A helical minibinder against a Desulfosarcina STAS/SEC14 domain protein

The starting design, a 68-residue minibinder, lay mainly along a helical face of its target, a STAS/SEC14 domain-containing protein from Desulfosarcina. Nothing was assayed, and all structures and effects on binding came from computation.

Target sequence: MPIQRHTDQAKRLTILTATGEVLVDEIVEVVSAFKDDLPALNILWDFRKAYLTESFESEFTRGIAKLAKTSVGLRRDGKTAYVASSDLVFGMCRMFTTQLGLEGALHSTMVFREMDEALKWLCD

Starting binder: MSKIERLFDRLERAIAEGKSPPVIERLIYQIQQHIMKHGSRSARFRFMEILARYPDSSPADRAARRAA

A model of the two together, with the target as the first chain:
């Protein structure tokens, strides 16, 4: 339930790990805190052990719009990877990165199914 | 046939025919904008399923295309 945050300084990487049920407001709170507690240059969202409930899906459009607006204002460069095993979470991540593209986000994003692929891309 | 259904048909056909990334990306943006505006739950789930199967272009490829 709580999203855990860990920074690997050597890799200039902040990892955000979601386990269990994920709520839109939890993600929004984490992203909103970036202005006060800056993440590293690169970010990885690990959703491999996360799942969505009906309450997340009913708030999905509002949440995506709010997250994209918040993220565009906070990110100028760097890479953000999203790792999701399930098709539902993967597709949700893809809709979010699509929304970032529509709103003109400058940072690079990519969605992966495997952690080692994401880590390799982040080190490029 | 509704507008969103026509857009989905065009996207799935473009993917099946191996159309270029800019063609597919334009359709993806059109569908995203429609779903965010009208909020259909069933269209949203169908879109997420398609996106889960279709690999995104790398960020470098997208940037190079926009610069050209």
């Amino acid at each position: 339930m709580p999203i855990q945050r860990h920074t690997d300084q050597a890799k200039r990487l902040t990892i955000l790990t979601a386990t269990g049920e994920v709520l839109v407001d939890e993600i929004v709170e984490v992203v909103s805190a970036f202005k006060d507690d800056l993440p590293a240059l690169n970010i990885l969202w690990d959703f491999r052990k996360a799942y969505l409930t009906e309450s997340f899906e009913s708030e999905f459009t509002r949440g995506i719009a709010k997250l994209a607006k918040t993220s565009v204002g906070l990110r100028r460069d760097g890479k953000t990877a999203y790792v999701a095993s399930s098709d539902l979470v993967f597709g949700m991540c893809r809709m979010f990165t699509t929304q970032l593209g529509l709103e003109g986000a400058l940072h690079s994003t990519m969605v992966f199914r495997e952690m080692d692929e994401a880590l390799k891309w982040l080190c490029d | 046939m509704s507008k969103i259904e026509r857009l989905f048909d065009r996207l799935e056909r473009a993917i099946a025919e191996g159309k270029s990334p800019p063609v597919i990306e334009r359709l993806i943006y059109q569908i995203q904008q429609h779903i965010m505006k009208h909020g259909s739950r069933s269209a949203r789930f169908r879109f997420m399923e398609i996106l889960a199967r279709y690999p995104d272009s790398s960020p470098a490829d997208r940037a190079a295309r926009r610069a050209a």

From the binder's second helix, Y29, Q32, Q33 and M36 covered a patch that included the target's T98, Q99 and L102. From its third, F47, M48 and L51 gathered around the target's M95, while R41 paired with the target's E57. The following loop passed over the target's R94, and the fourth helix reached a target strand. Every mutation below was made in the binder, on the best design so far.

The variant with M48Q, A52L, Y54F and R62F was set against the starting design, and its predicted binding was far inferior. No reliable bound structure emerged. M48 had occupied a hydrophobic patch around the target's F60, L88 and M95, and A52 had sat close against the target's D87. Burying a polar amide or crowding in a leucine could have been costly, as could losing the hydrogen bond from R62 to the target's T109 backbone.

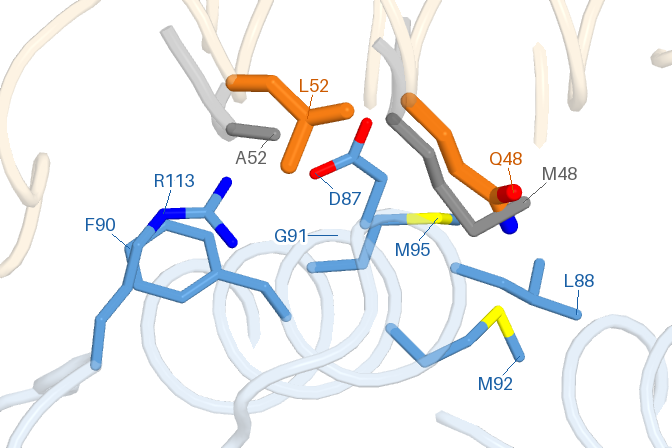
M48Q and A52L near the target's D87, L88 and M95, with old side chains gray, new ones orange and target residues blue. Only one of the repeated predictions is pictured each time, with dashes for its possible hydrogen bonds; a bond that most other predictions lack is treated as absent in the text.

The Y29Q and F45K changes were together predicted to be neutral for binding, and were not kept. Y29 had rested on the target's T98 and L102, whereas glutamine reached only L102. Lysine gave up the contact of F45 with the target's E57. Neither aromatic ring seemed essential.

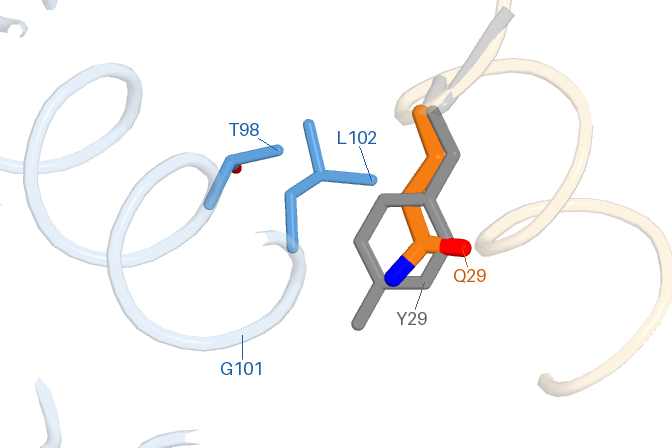
Y29Q beside the target's T98, G101 and L102.

Where R41K, F45P, A52N and D56T were made, predicted affinity slipped. The binder shifted, and its salt bridges from R41 to the target's E57 and from D56 to the target's R94 disappeared. N52 lay against the target's F90 instead of D87. Proline, which lacks a backbone amide hydrogen, may also have disturbed the third helix, but the causes could not be separated.

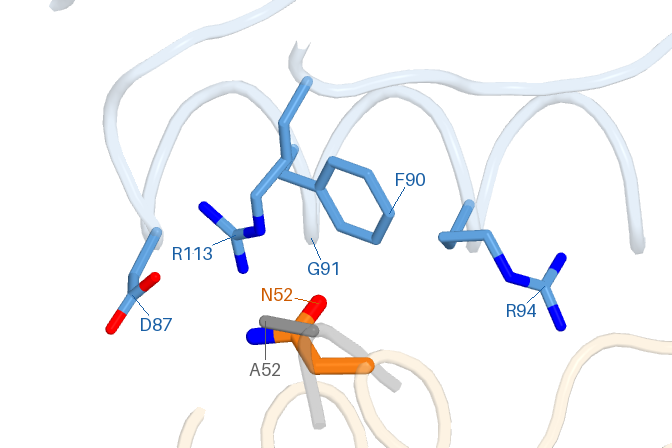
A52N among the target's D87, F90, R94 and R113.

For this binder, Y54E with D56Y was computed to be binding-neutral, and the starting design stayed. Tyrosine at 56 only grazed the target's R94, but the new glutamate at 54 formed a salt bridge to it, in place of the backbone hydrogen bond of Y54. Moving the negative charge along the loop may have balanced the loss.

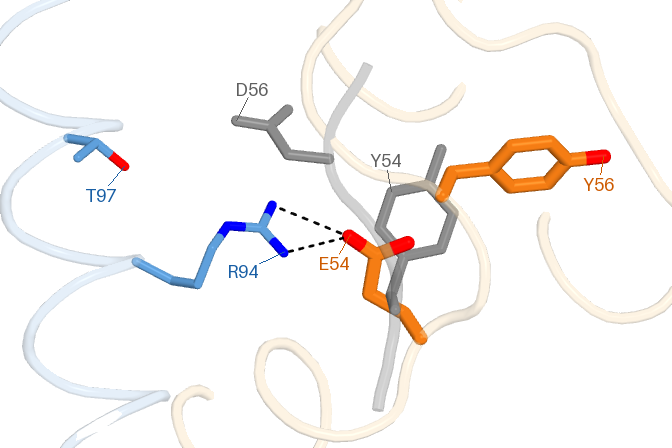
Y54E and D56Y near the target's R94 and T97.

Carrying Y29N, Q32A, R44M and P59E, the binder was expected to attach less firmly. Q32 had hydrogen-bonded to the target's Q99 and M95 backbone, which alanine could not do, and E59 abandoned the contacts of proline with the target's S108 and W121. M44 found the target's F56, F60 and M95, but the binder moved, drawing its M36 away from the target's T61, I64 and A65. No mutation could be singled out.

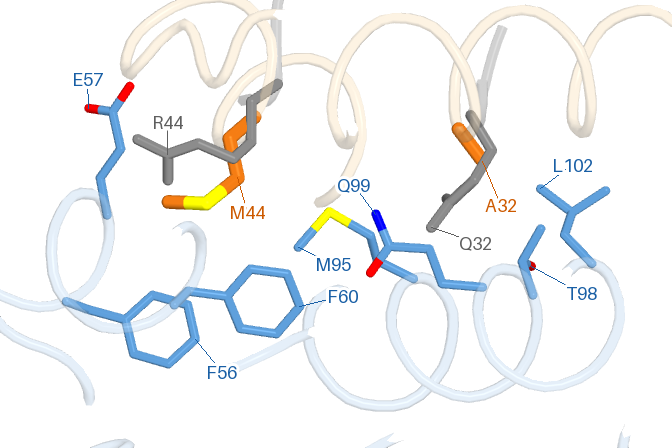
R44M and Q32A with the target's F56, F60, M95 and Q99.

The Y29H and P55E variant was indistinguishable from the best design so far in predicted binding, and was set aside. Histidine preserved the contacts of tyrosine with the target's T98 and L102. E55 lay on the target's F90 and paired with R94, as did the binder's E25. These extra salt bridges brought no net benefit, perhaps because exposed charges are already well solvated, or because the binder's R44 lost its hold on the target's E57 and F60.

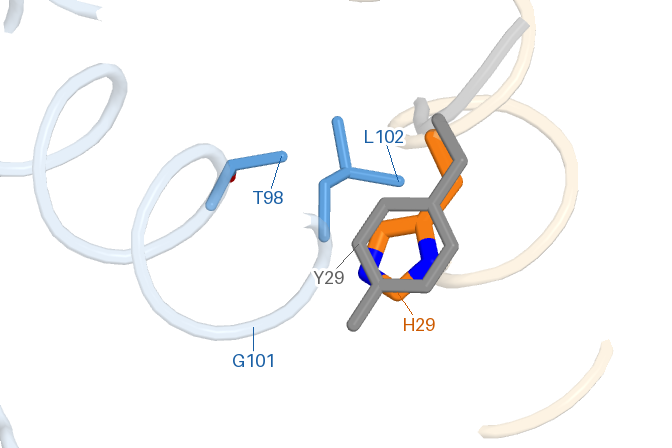
Y29H against the target's T98, G101 and L102.

The L51V and S57F changes were predicted to hurt binding severely. Valine kept the backbone hydrogen bond to the target's R94 but no longer reached M95, while F57 placed a ring against R94 where serine had made no lasting contact. A shorter, beta-branched residue at 51 plausibly filled its site less well, although the added bulk at 57 may have shared the blame.

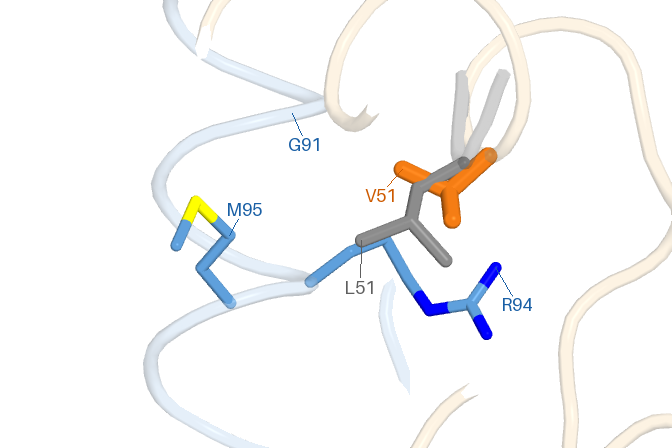
L51V beside the target's G91, R94 and M95.

Where S40D and D56Q were made, predicted affinity climbed, and this variant became the best design so far. Q56 gave up the salt bridge to the target's R94 but still lay against it, touched M110 and hydrogen-bonded to the backbone of V111. Glutamine is longer than aspartate and can donate a hydrogen bond, which probably suited that strand. Position 40 had no stable target contact before or after, though an indirect contribution remained possible.

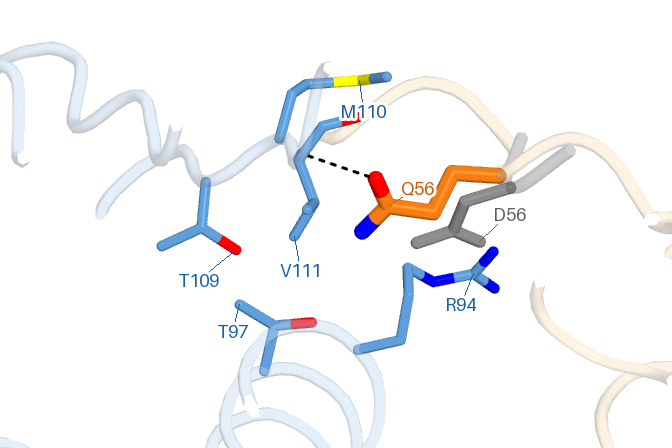
D56Q with the target's R94, M110 and V111.

For this binder, R44M, M48A, R53H and R65L together helped predicted binding, and all were carried forward. M44 exchanged the salt bridge that arginine now made to the target's E57 for wholly nonpolar packing on F60, M92 and M95. A48 retreated from the target's L88 and M95, touching only G91, and the binder's I35 gained contact with M95. A small residue opposite glycine may have let the helices settle together. H53 added a hydrogen bond to the target's D87, while L65 stayed off the interface. Since R44M had also appeared in a weaker variant, the credit belonged to the combination.

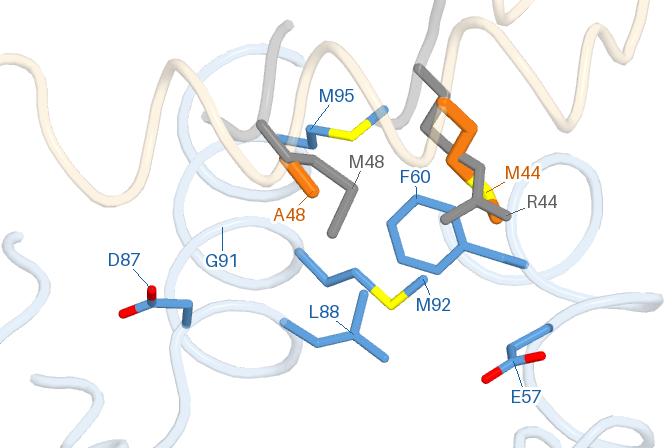
M48A and R44M facing the target's F60, G91, M92 and M95.

Carrying Y29N and H34S, the binder was expected to attach about as firmly as the best design so far, which was retained. Asparagine, like glutamine earlier, kept the target's L102 and let go of T98. Neither residue at 34 engaged the target. Position 29 again appeared tolerant.

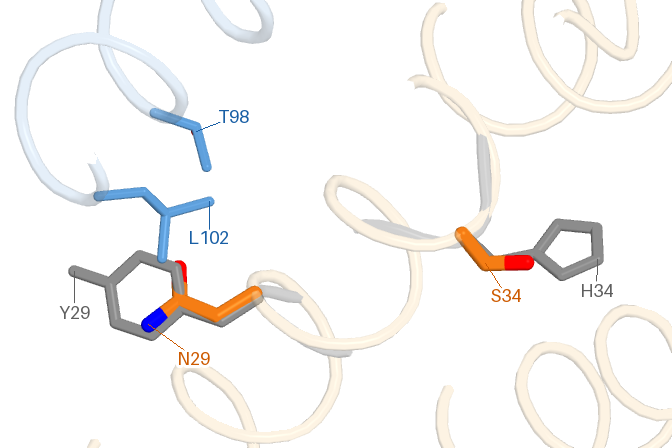
Y29N and H34S with the target's T98 and L102.

The variant with I35V, R41A, L51M and R62A was far inferior to the best design so far in predicted binding. V35 only brushed the target's M95, and M51 lost that contact, as valine had at the same position. The alanines removed salt bridges from R41 to the target's E54 and E57, and hydrogen bonds from R62 to its T109. Both the hydrophobic center and its polar borders had been thinned, so the loss may have been shared.

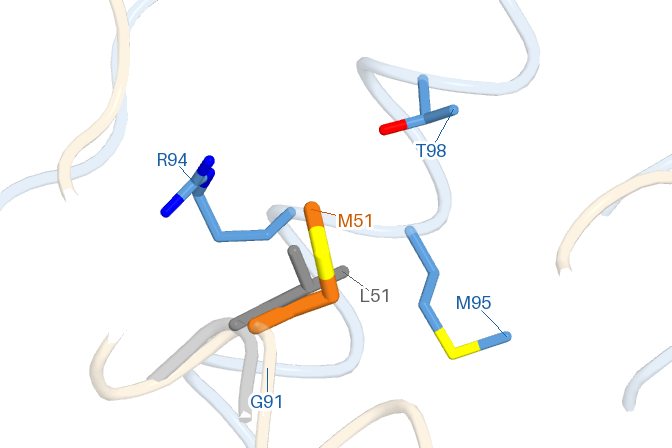
L51M near the target's R94, M95 and T98.

The Y29N and Q32A changes were computed to hurt binding. Alanine again lost the hydrogen bonds to the target's Q99 and M95 backbone and scarcely met T98 and L102, and the binder's I35 came away from M95. Because Y29N had been tolerated alongside H34S, Q32A was the likely cause. Glutamine apparently served twice here, packing with its methylene groups and bonding with its amide.

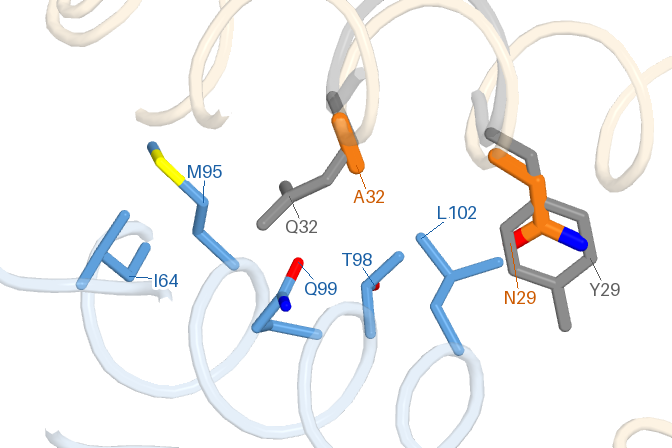
Q32A and Y29N with the target's M95, T98, Q99 and L102.

Where P55D and R66Y were made, predicted affinity fell sharply. Proline had only skimmed the target's R94, and aspartate made no lasting contact. R66 had lain on the target's G101, whereas tyrosine packed against R94 and hydrogen-bonded to it. These contacts did not explain so large a loss.

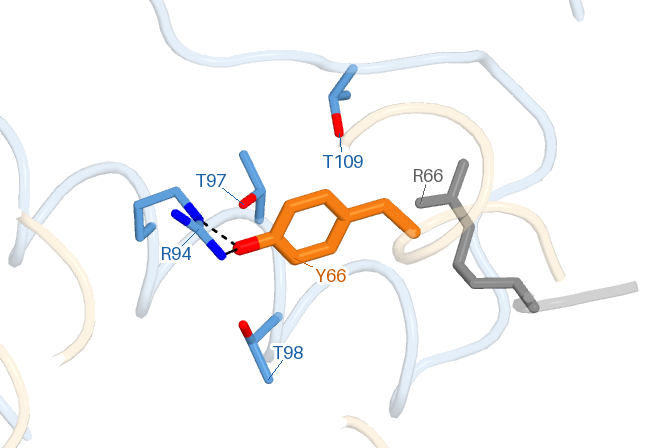
R66Y near the target's R94, T97 and T98, with the old binder laid onto the new pose.

For this binder, Y29M with R41L was binding-neutral in the prediction, and was not adopted. Methionine kept contact with the target's L102. Leucine surrendered the salt bridges to the target's E54 and E57 and hardly touched that helix. Those charge pairs thus seemed dispensable, suggesting that the earlier losses involving R41K and R41A owed more to the accompanying mutations.

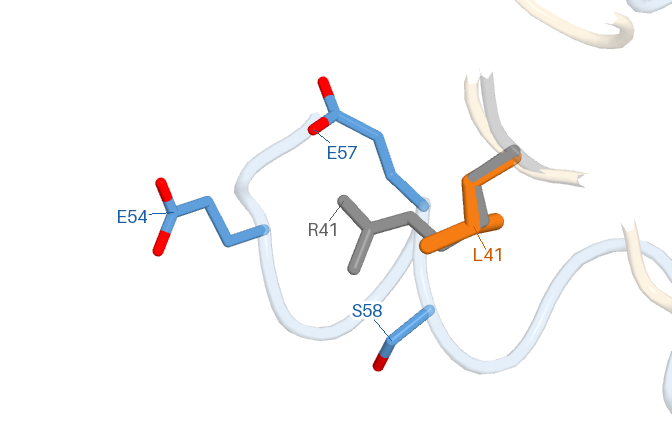
R41L opposite the target's E54, E57 and S58.

Carrying F45M, F47W, E49A and L51E, the binder was expected to attach far less firmly, and no dependable bound arrangement was found. F47 and L51 had both pressed on the target's M95, and F45 on its E57 and L88. A charge at 51 or a larger ring at 47 could have disrupted this packing, outweighing any relief from removing E49, which had sat near the target's similarly charged D87.

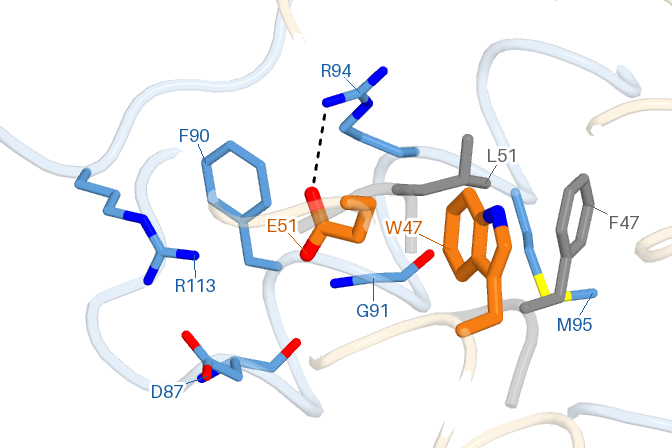
L51E and F47W near the target's G91, R94 and M95.

The K37E and G39P variant was indistinguishable from the best design so far in predicted binding, and was not kept. Position 37 remained clear of the target despite the charge reversal, and proline at 39 grazed the target's T61 much as glycine had. Both sites seemed too peripheral to matter much.

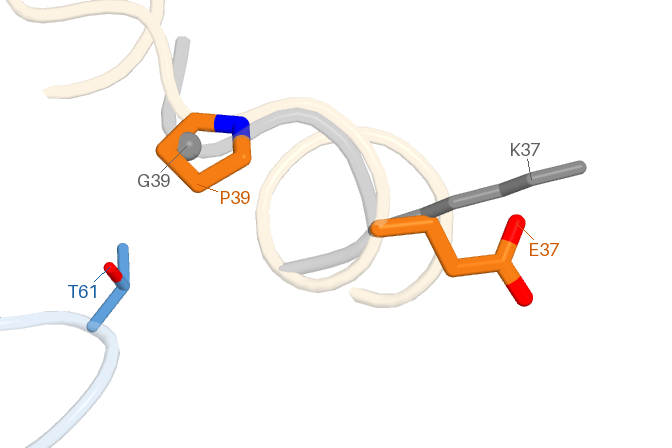
G39P and K37E with the target's T61.

The best design overall carried S40D, R44M, M48A, R53H, D56Q and R65L. It was predicted to bind far better than the starting design, with a confidently modelled interface.

Final binder: MSKIERLFDRLERAIAEGKSPPVIERLIYQIQQHIMKHGDRSAMFRFAEILAHYPQSSPADRAALRAA

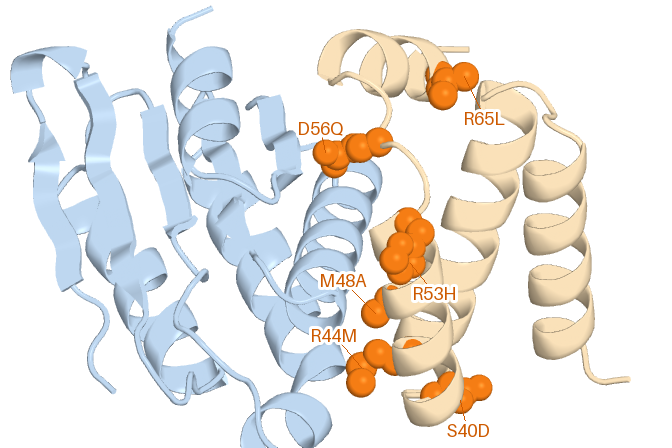
The final complex, with the target pale blue, the binder pale orange and the side chains that differ from the start as orange spheres.

The predictions favored a close hydrophobic fit around the target's M95, supplied by the binder's I35, M44, F47 and L51, with a small alanine at 48 opposite the target's G91 and M36 covering its I64 and A65. Around this center they favored hydrogen bonds: from the binder's Q32 to the target's Q99 and M95 backbone, from Q56 and R62 to the target strand at V111 and T109, and from H53 to the target's D87. The case for Q32 was the clearest, while the others rested on combined mutations. Position 29 accepted varied side chains, and salt bridges to the target's E54, E57 and R94 appeared optional. The changes to avoid were truncating Q32 and, with less certainty about individual blame, replacing L51, enlarging A52, removing R62 or bringing aromatic rings against the target's R94 from positions 57 and 66.